User: A binding site that mixes greasy patches with charge sets a chemical problem: a binder has to cover small, nonpolar side chains on one helix, reach the exposed backbone of a strand beside it, and still answer the charges around the edge. The target here is a PAS domain-containing protein from Tepidicaulis, and the binder is a 90-residue helical miniprotein.
Target sequence: MPTSDKPALSGPFSNRPTSEVTTSSLLELPVARHAPGHPLFGKLYALWLRLEGTPPAWDAFSPQTAGDTMAHIFVFQFEPETGRYLIPLMGSELQRYIGADFSNHYLDEIFPAGNLAGTIMRLEQCRKTGQAFLTQKKMCWAEGQKIVFNSLFLPFAGEESGVTAMVLAAVDFGNPIVPCAYEPAPAYGSSSLSQ
Starting binder sequence: MSLKEFLKKLKEILEKFKKAKPEDFLEVSAELNKLLSANEDKAEKAPPTPENKKLKKQIKEVLKEIYKVQEELILAYIEWMKEEYRRGKQ

This is the structural model for those sequences.
Amino acid sequence: MPTSDKPALSGPFSNRPTSEVTTSSLLELPVARHAPGHPLFGKLYALWLRLEGTPPAWDAFSPQTAGDTMAHIFVFQFEPETGRYLIPLMGSELQRYIGADFSNHYLDEIFPAGNLAGTIMRLEQCRKTGQAFLTQKKMCWAEGQKIVFNSLFLPFAGEESGVTAMVLAAVDFGNPIVPCAYEPAPAYGSSSLSQ
Amino acid sequence: MSLKEFLKKLKEILEKFKKAKPEDFLEVSAELNKLLSANEDKAEKAPPTPENKKLKKQIKEVLKEIYKVQEELILAYIEWMKEEYRRGKQ
Repeated sequence: MPTSDKPALSGPFSNRPTSEVTTSSLLELPVARHAPGHPLFGKLYALWLRLEGTPPAWDAFSPQTAGDTMAHIFVFQFEPETGRYLIPLMGSELQRYIGADFSNHYLDEIFPAGNLAGTIMRLEQCRKTGQAFLTQKKMCWAEGQKIVFNSLFLPFAGEESGVTAMVLAAVDFGNPIVPCAYEPAPAYGSSSLSQ
Repeated sequence: MSLKEFLKKLKEILEKFKKAKPEDFLEVSAELNKLLSANEDKAEKAPPTPENKKLKKQIKEVLKEIYKVQEELILAYIEWMKEEYRRGKQ
């Protein structure tokens, strides 16, 4: 008899009705076109571009220089020994918006399946190519609730002696960067992120 | 594409997921995302005829099955990456 009755991990939307994600897609946006003018992503992208290397070393990144943008970021650390991504840091504004602290958890422990696949796909593209990625992601629950959010993924070379990699992912729950193809209900709980 | 074609393409992607090796995870997942990004709005806006209601239900059922198989493939992919690292260290 299977004993796979694991409790669902508490995801960022665990307070939603008992619905499942019915669709989850992401739109890749041209980074050089959209990041520089964005109020959150512009600063982070400019800081990343100034660093030497492709991708730049994680040790060259200055949280002090990034300032208040650090409140809006995840840091993902690839752990080659396990093939998993650890989350060593989750910014305080993301914690407030989501209602949970994912720090020191593996990605596969806390993200729901539909969101997990898209996130791993981007993280792996970042790790393998050393390129930045910008996405606008749509998620929809069975009751028709819709959330649109934007993410900038910035890859960094990890420390040797392991083949570790870091990816900084800034998340913006504000307005869509490009118009949505349909008009979902607005996301709620984002007012504290603007501070 | 029509709802009927969208359903057909989703069934083809499901078969790709079922046959996928762990190293194929990124490619097959990107194919799914491309298909969804191109067709979600059209499926949402389809007139609510009895045939379209039946097709929408079938689409949801196939997507649910795809996500289930994709979740298993993610775990296999993680294990595959672990083994690739160990092999490269030798």
How does the starting binder handle this site?

Advisor: With two helices. On helix 2, the binder's F25 lies against the target's A117 and I120, N33 hydrogen-bonds to the backbone of the target's L26, and D41 forms a salt bridge with the target's K138. On helix 3, the binder's I74 covers the target's L116, A117 and I120, while Y77 hydrogen-bonds to the target's E124. No lab measurement stands behind any of this: the structures are modelled, and each effect is judged by how well a structure prediction model rates the interface.

User: Round 1 is Q70R, midway along helix 3. What does it do to the starting design?

Advisor: Q70R is a far poorer predicted binder, so the starting sequence remains the working design. Q70 rests on the target's A117. With R70, the model no longer settles on a trustworthy placement, so there are no new contacts to read. That single old contact doesn't explain so large a drop.

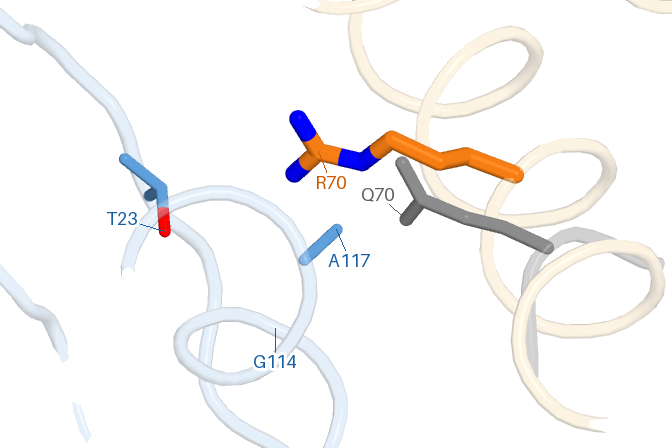
Q70R, with the old side chain in gray, the new one in orange and the target's T23, G114 and A117 in blue. Here and below, any dashes link polar atoms that lie close in one sampled model; the description keeps to bonds found in a majority of the models.

User: Round 2 moves to helix 2, with F25S. How does that fare?

Advisor: Far worse: F25S is a much poorer predicted binder, and the working design is unchanged. F25 covers the target's A117 and I120, and the serine variant gets no reliable placement. A likely reason is that small, polar serine can't replace the nonpolar surface that phenylalanine offers these two residues.

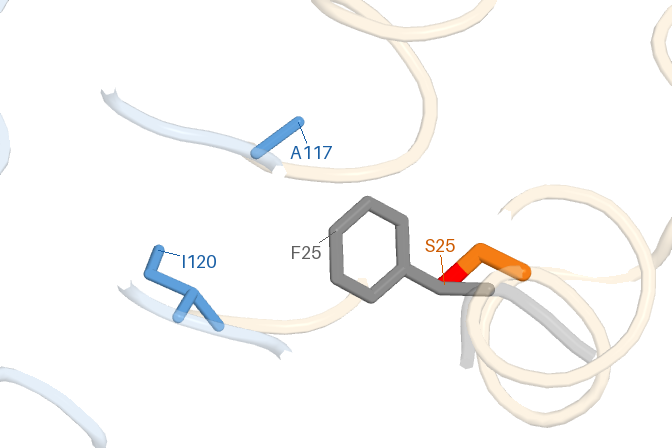
F25S laid onto the earlier design's pose, with the target's A117 and I120.

User: Round 3 returns to position 70, this time with leucine: Q70L.

Advisor: This one is a better predicted binder, and Q70L becomes the working design. L70 touches the same target residue as Q70 did, A117, and the binder's Y67 now also meets the target's G114. The inference is that a nonpolar side chain suits the alanine better than glutamine's polar one.

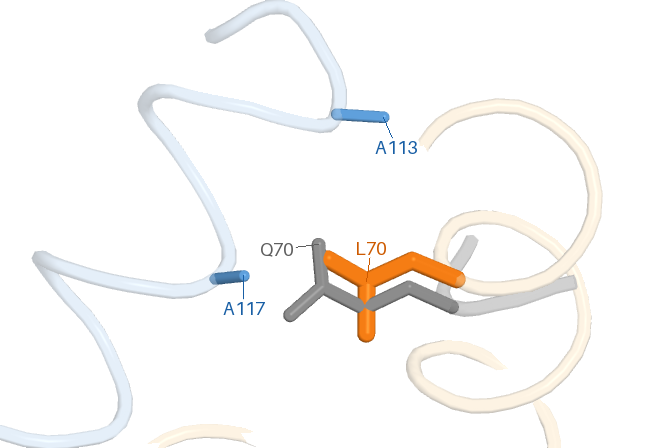
Q70L beside the target's A113 and A117.

User: Round 4 makes two mutations together, F25K on helix 2 and Y67R on helix 3. What happens?

Advisor: The pair is a far poorer predicted binder, and it's set aside. In the working design, F25 covers the target's A117 and I120. Y67 lies against the target's T22, T23 and G114 and hydrogen-bonds to the backbone of S24. The model finds no dependable placement for the double variant. Lysine's charge probably suits F25's nonpolar surroundings badly, but the pair can't show how much each mutation costs.

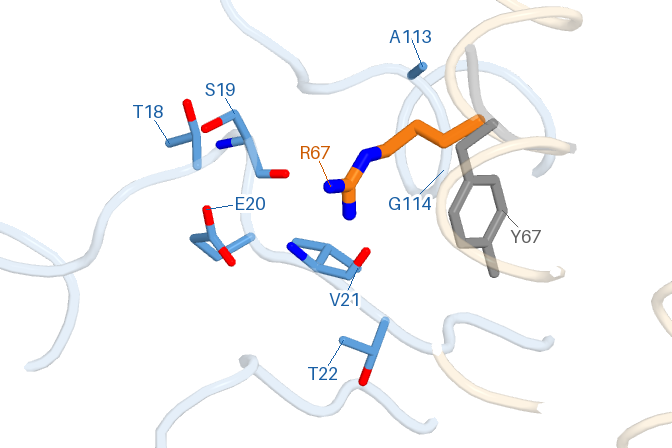
Y67R laid onto the earlier design's pose, with the target's T18, S19, E20, V21, T22, A113 and G114.

User: Round 5 combines F25K, N33F and D41F on helix 2 with Y85K on helix 3.

Advisor: Again a far poorer predicted binder, so the working design holds. Much is altered at once: F25's nonpolar contacts, N33's hydrogen bond to the backbone of the target's L26, D41's salt bridge with the target's K138, and Y85's contacts with the target's P80 and E81. No reliable pose replaces them. Losing D41's negative charge opposite a lysine is one plausible cost, though no mutation here is tested alone.

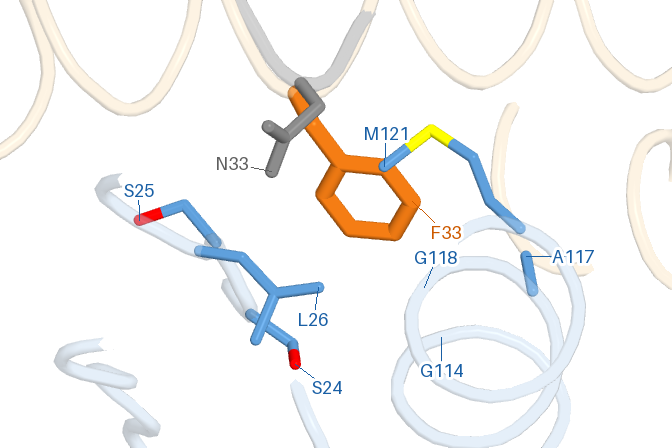
N33F laid onto the earlier design's pose, with the target's S24, S25, L26, G114, A117, G118 and M121.

User: Round 6 changes two neighbours on helix 2, L32F and N33E.

Advisor: Together they make a better predicted binder, and both carry forward into the working design. E33 gives up the hydrogen bond to the backbone of the target's L26 but still touches L26 and M121, and it gains a salt bridge with the target's R122. That pairing of opposite charges may help. Position 32 has no steady target contact before or after, so what F32 contributes is unclear.

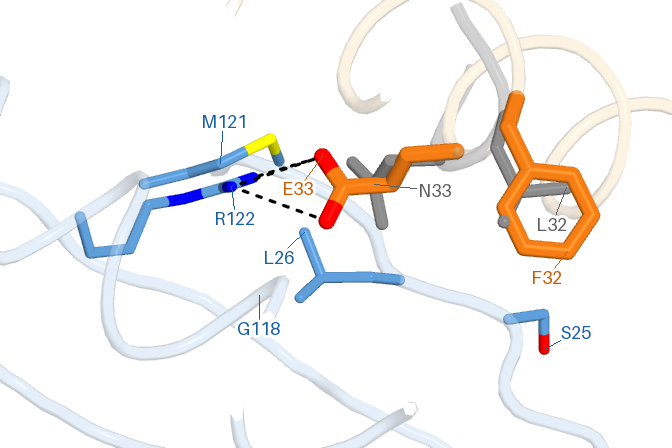
L32F and N33E, with the target's S25, L26, G118, M121 and R122.

User: Round 7 is a single mutation, A30M, on the same helix.

Advisor: A30M is a poorer predicted binder, so A30 stays. The contacts suggest otherwise: A30 only grazes the target's M121, while M30 rests firmly on it, and the binder's L26 picks up the target's K128. The one listed loss is between the binder's E71 and the target's T18. Nothing here clearly accounts for the result.

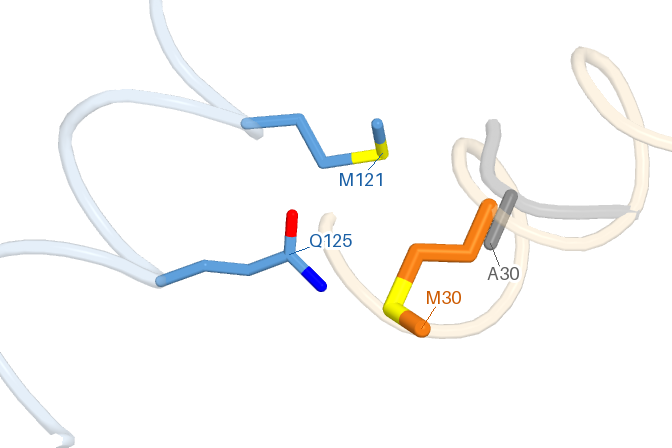
A30M near the target's M121 and Q125.

User: Round 8 brings S29D on helix 2 together with L63F, K82E and R86E on helix 3.

Advisor: The set is a far poorer predicted binder and isn't kept. Before the change, S29 touches the target's M121, L63 makes slight contact with V21 and T23, K82 lies against T82, and R86 reaches nothing steadily. Afterward the model has no trustworthy placement. One possible cost is E82's negative charge near the target's acidic E81, but the four effects can't be separated.

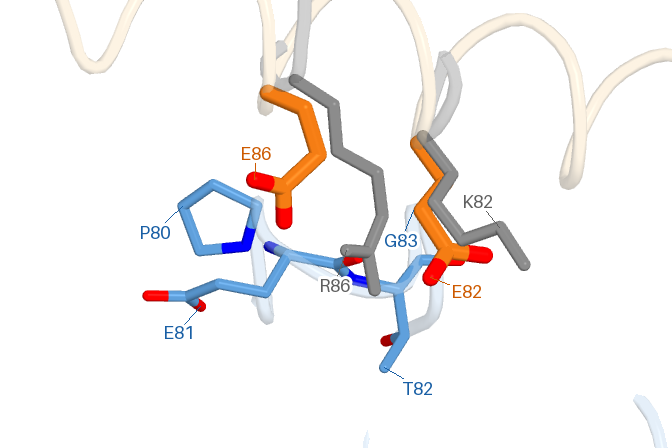
K82E and R86E laid onto the earlier design's pose, with the target's P80, E81, T82 and G83.

User: Round 9 is R87K, near the end of helix 3.

Advisor: The predicted binder is about as good as before, and the working design keeps R87. Neither side chain has a steady contact with the target, and both are positively charged, so a near-neutral result makes sense. The binder's E71 does lose its contact with the target's T18, with no clear effect on the ranking.

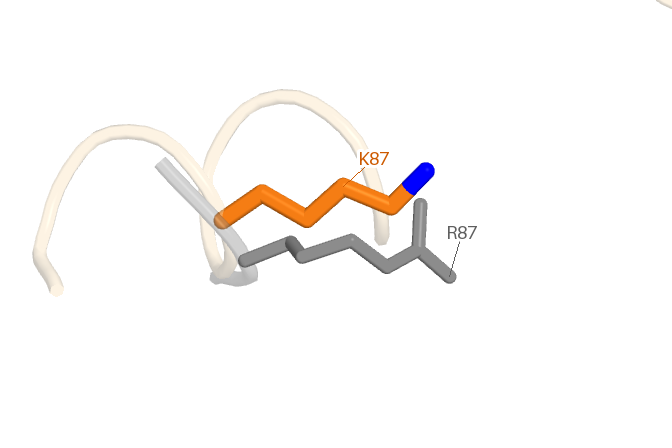
R87K, which has no target residue close enough to draw.

User: Round 10 tries S29Y, K82Y, Y85V and R86M at once.

Advisor: This is a far poorer predicted binder, and the working design stands. Y29 actually gains contacts, reaching the target's A117 and G118 as well as M121, with a hydrogen bond to the backbone of G118. Y82 adds the target's E81 to T82. Elsewhere, V85 keeps P80 but loses E81, and the binder's L70 comes away from A117. Valine's smaller side chain may explain the lost E81 contact, but not the whole drop.

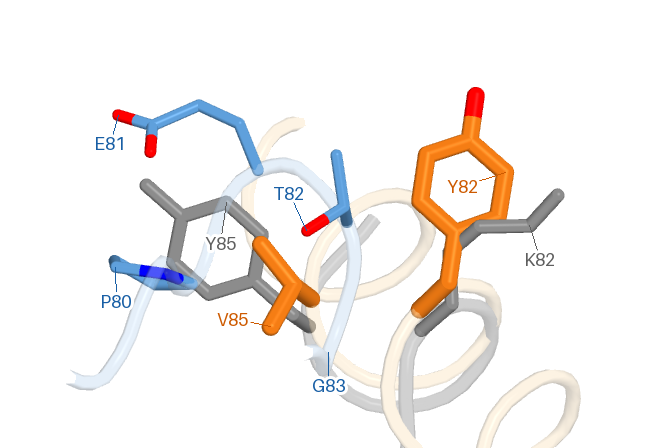
K82Y and Y85V, with the target's P80, E81, T82 and G83.

User: Round 11 is L70R alone, on the working design.

Advisor: L70R is a far poorer predicted binder, so L70 remains. R70 still lies against the target's A117, but its neighbours shift. The binder's F25 trades I120 for M121, S37 loses its hydrogen bond to the backbone of the target's L26, and Y67 leaves V21. Arginine's charge may sit less comfortably than leucine on a nonpolar alanine in this setting.

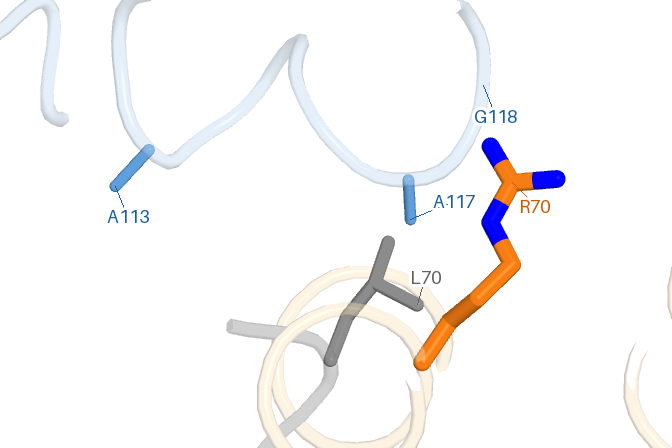
L70R beside the target's A113, A117 and G118.

User: Round 12 has L36M and E40A on helix 2, plus K64T and K82L on helix 3.

Advisor: A far poorer predicted binder results, and none of the four is kept. The whole pose shifts. E40 had touched the target's T23 and formed salt bridges with K138 and K146. A40 has neither; it sits by C140, and its own backbone hydrogen-bonds to the target's W141. T64 also has a weaker hold on V21 than K64 did. Losing E40's negative charge beside two lysines is a plausible cost, but the other mutations cloud the picture.

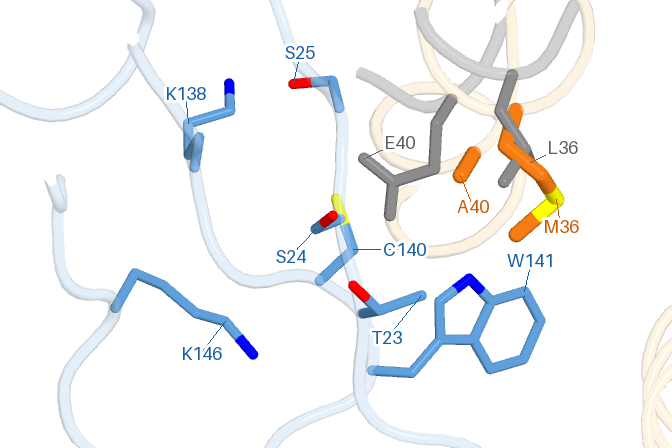
L36M and E40A, with the target's T23, S24, S25, K138, C140, W141 and K146.

User: Round 13 takes K82L by itself.

Advisor: On its own, K82L is a far poorer predicted binder, and K82 stays. L82 keeps the target's T82 and adds E81, so more contact doesn't mean a better prediction. The likely reason is charge: lysine's positive charge suits the surroundings of an acidic residue, and leucine has none to offer. The binder's Y67 also loses the target's V21.

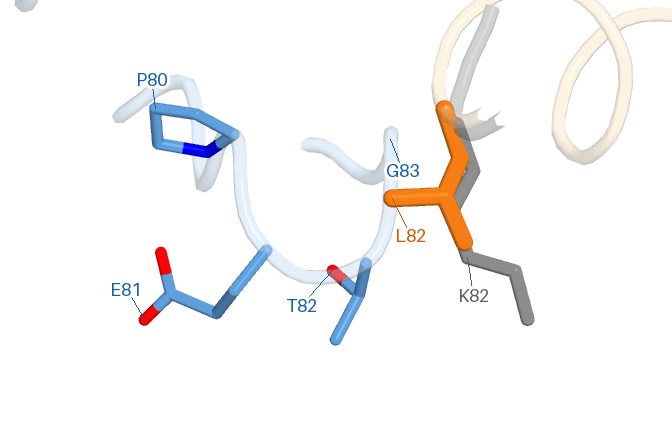
K82L, with the target's P80, E81, T82 and G83.

User: Round 14 puts S29N on helix 2 with L63I, Y77F and M81A on helix 3.

Advisor: The result is a predicted binder of about the same quality, and the working design is unchanged. F77 loses Y77's hydrogen bond to the target's E124 but still touches E124 and adds I120. A81 gives up the target's F78 and G83. N29 keeps M121, and I63 rests on T22. Phenylalanine's retained aromatic ring may soften the loss at 77, though gains and losses could also be cancelling across the set.

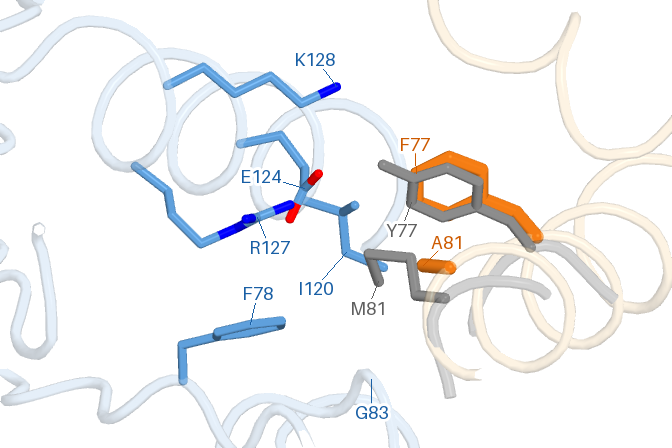
Y77F and M81A, with the target's F78, G83, I120, E124, R127 and K128.

User: Round 15 combines A30M and E33N on helix 2 with L70R and I74V on helix 3.

Advisor: The combination is a better predicted binder, and all four mutations enter the working design. M30 touches the target's M121 and Q125. N33 swaps the salt bridge with R122 for a hydrogen bond to the backbone of L26. R70 stays on A117, and V74 keeps L116 and A117 while exchanging A113 for I120. M30 and R70 each did worse alone, so their value seems to depend on context. The contacts don't show which partner makes the difference.

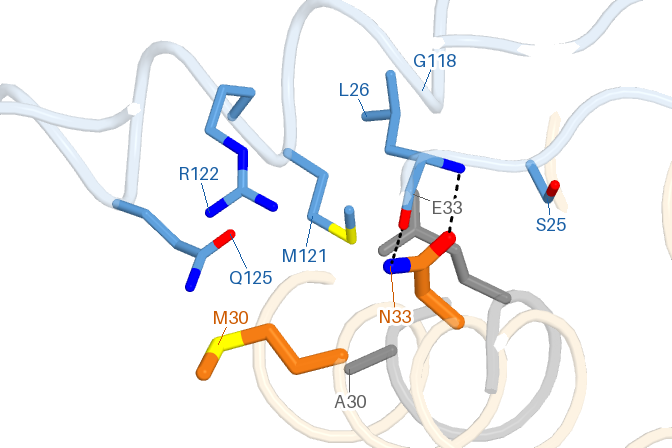
A30M and E33N, with the target's S25, L26, G118, M121, R122 and Q125.

User: Round 16 is S29E, N33E and E44M on helix 2, with E71D on helix 3.

Advisor: It comes out about level as a predicted binder, so the working design is kept. E29 adds the target's A117 to M121. E33 regains the salt bridge with R122, loses the hydrogen bond to L26, and sits near the target's E28, which has the same charge. M44 gives up a salt bridge with K146 and touches Y182 instead, while D71 keeps fewer contacts than E71. Charge gained in one place and lost in another may roughly balance.

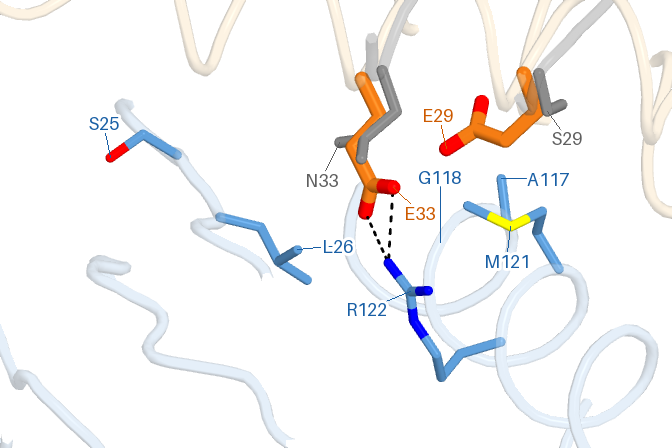
S29E and N33E, with the target's S25, L26, A117, G118, M121 and R122.

User: Round 17 joins N33A on helix 2 with Y67W, R70K and L75E on helix 3.

Advisor: This is a far poorer predicted binder, and the working design stays put. N33 and Y67 hydrogen-bond to the backbones of the target's L26 and S24, R70 lies on A117, and L75 only grazes L116. The variant has no reliable pose. Alanine's side chain can't make N33's hydrogen bond, which is a plausible part of the loss, but the share of each mutation is unknown.

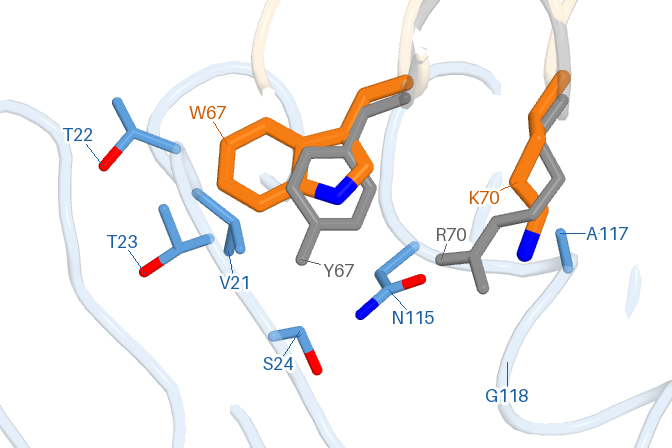
Y67W and R70K laid onto the earlier design's pose, with the target's V21, T22, T23, S24, N115, A117 and G118.

User: So which design finishes on top, and how does it differ from the start?

Advisor: The design from round 15 is the best, and a far better predicted binder than the start. It differs by A30M, L32F, Q70R and I74V; position 33 is asparagine again.
Final binder sequence: MSLKEFLKKLKEILEKFKKAKPEDFLEVSMEFNKLLSANEDKAEKAPPTPENKKLKKQIKEVLKEIYKVREELVLAYIEWMKEEYRRGKQ

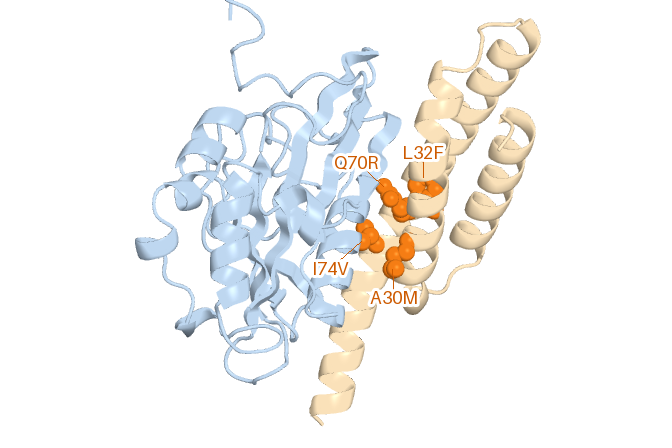
The whole final complex, with the target in pale blue, the binder in pale orange and the side chains that differ from the start as orange spheres.

User: What, then, does this target want from a binder?

Advisor: The predictions favor a nonpolar centre with polar and charged contacts around it. At 25, keep phenylalanine against the target's A117 and I120: serine alone is far poorer, and lysine appears only in far poorer combinations. At 74, isoleucine and valine both cover L116 and A117.

At 33, asparagine can reach the backbone of L26 and glutamate can pair with R122; both occur in strong designs. Phenylalanine and alanine appear only in sets that fail badly. Tyrosine at 67, which bonds to the backbone of S24, looks worth keeping, though its replacements were never tested alone.

At 82, keep lysine near E81. Leucine alone is far poorer, and glutamate and tyrosine do no better in combinations. Acids at 40 and 41 suit the target's K138, but the evidence comes from mixed sets. The acid at 44 looks more negotiable, since methionine there sits in a set that breaks even.

Treat 30 and 70 as dependent on their surroundings. Methionine at 30 and arginine at 70 lose as single changes, yet both belong to the best design. Above all, avoid stripping the nonpolar surface from 25 or the positive charge from 82, and don't assume that extra contacts mean a better predicted binder.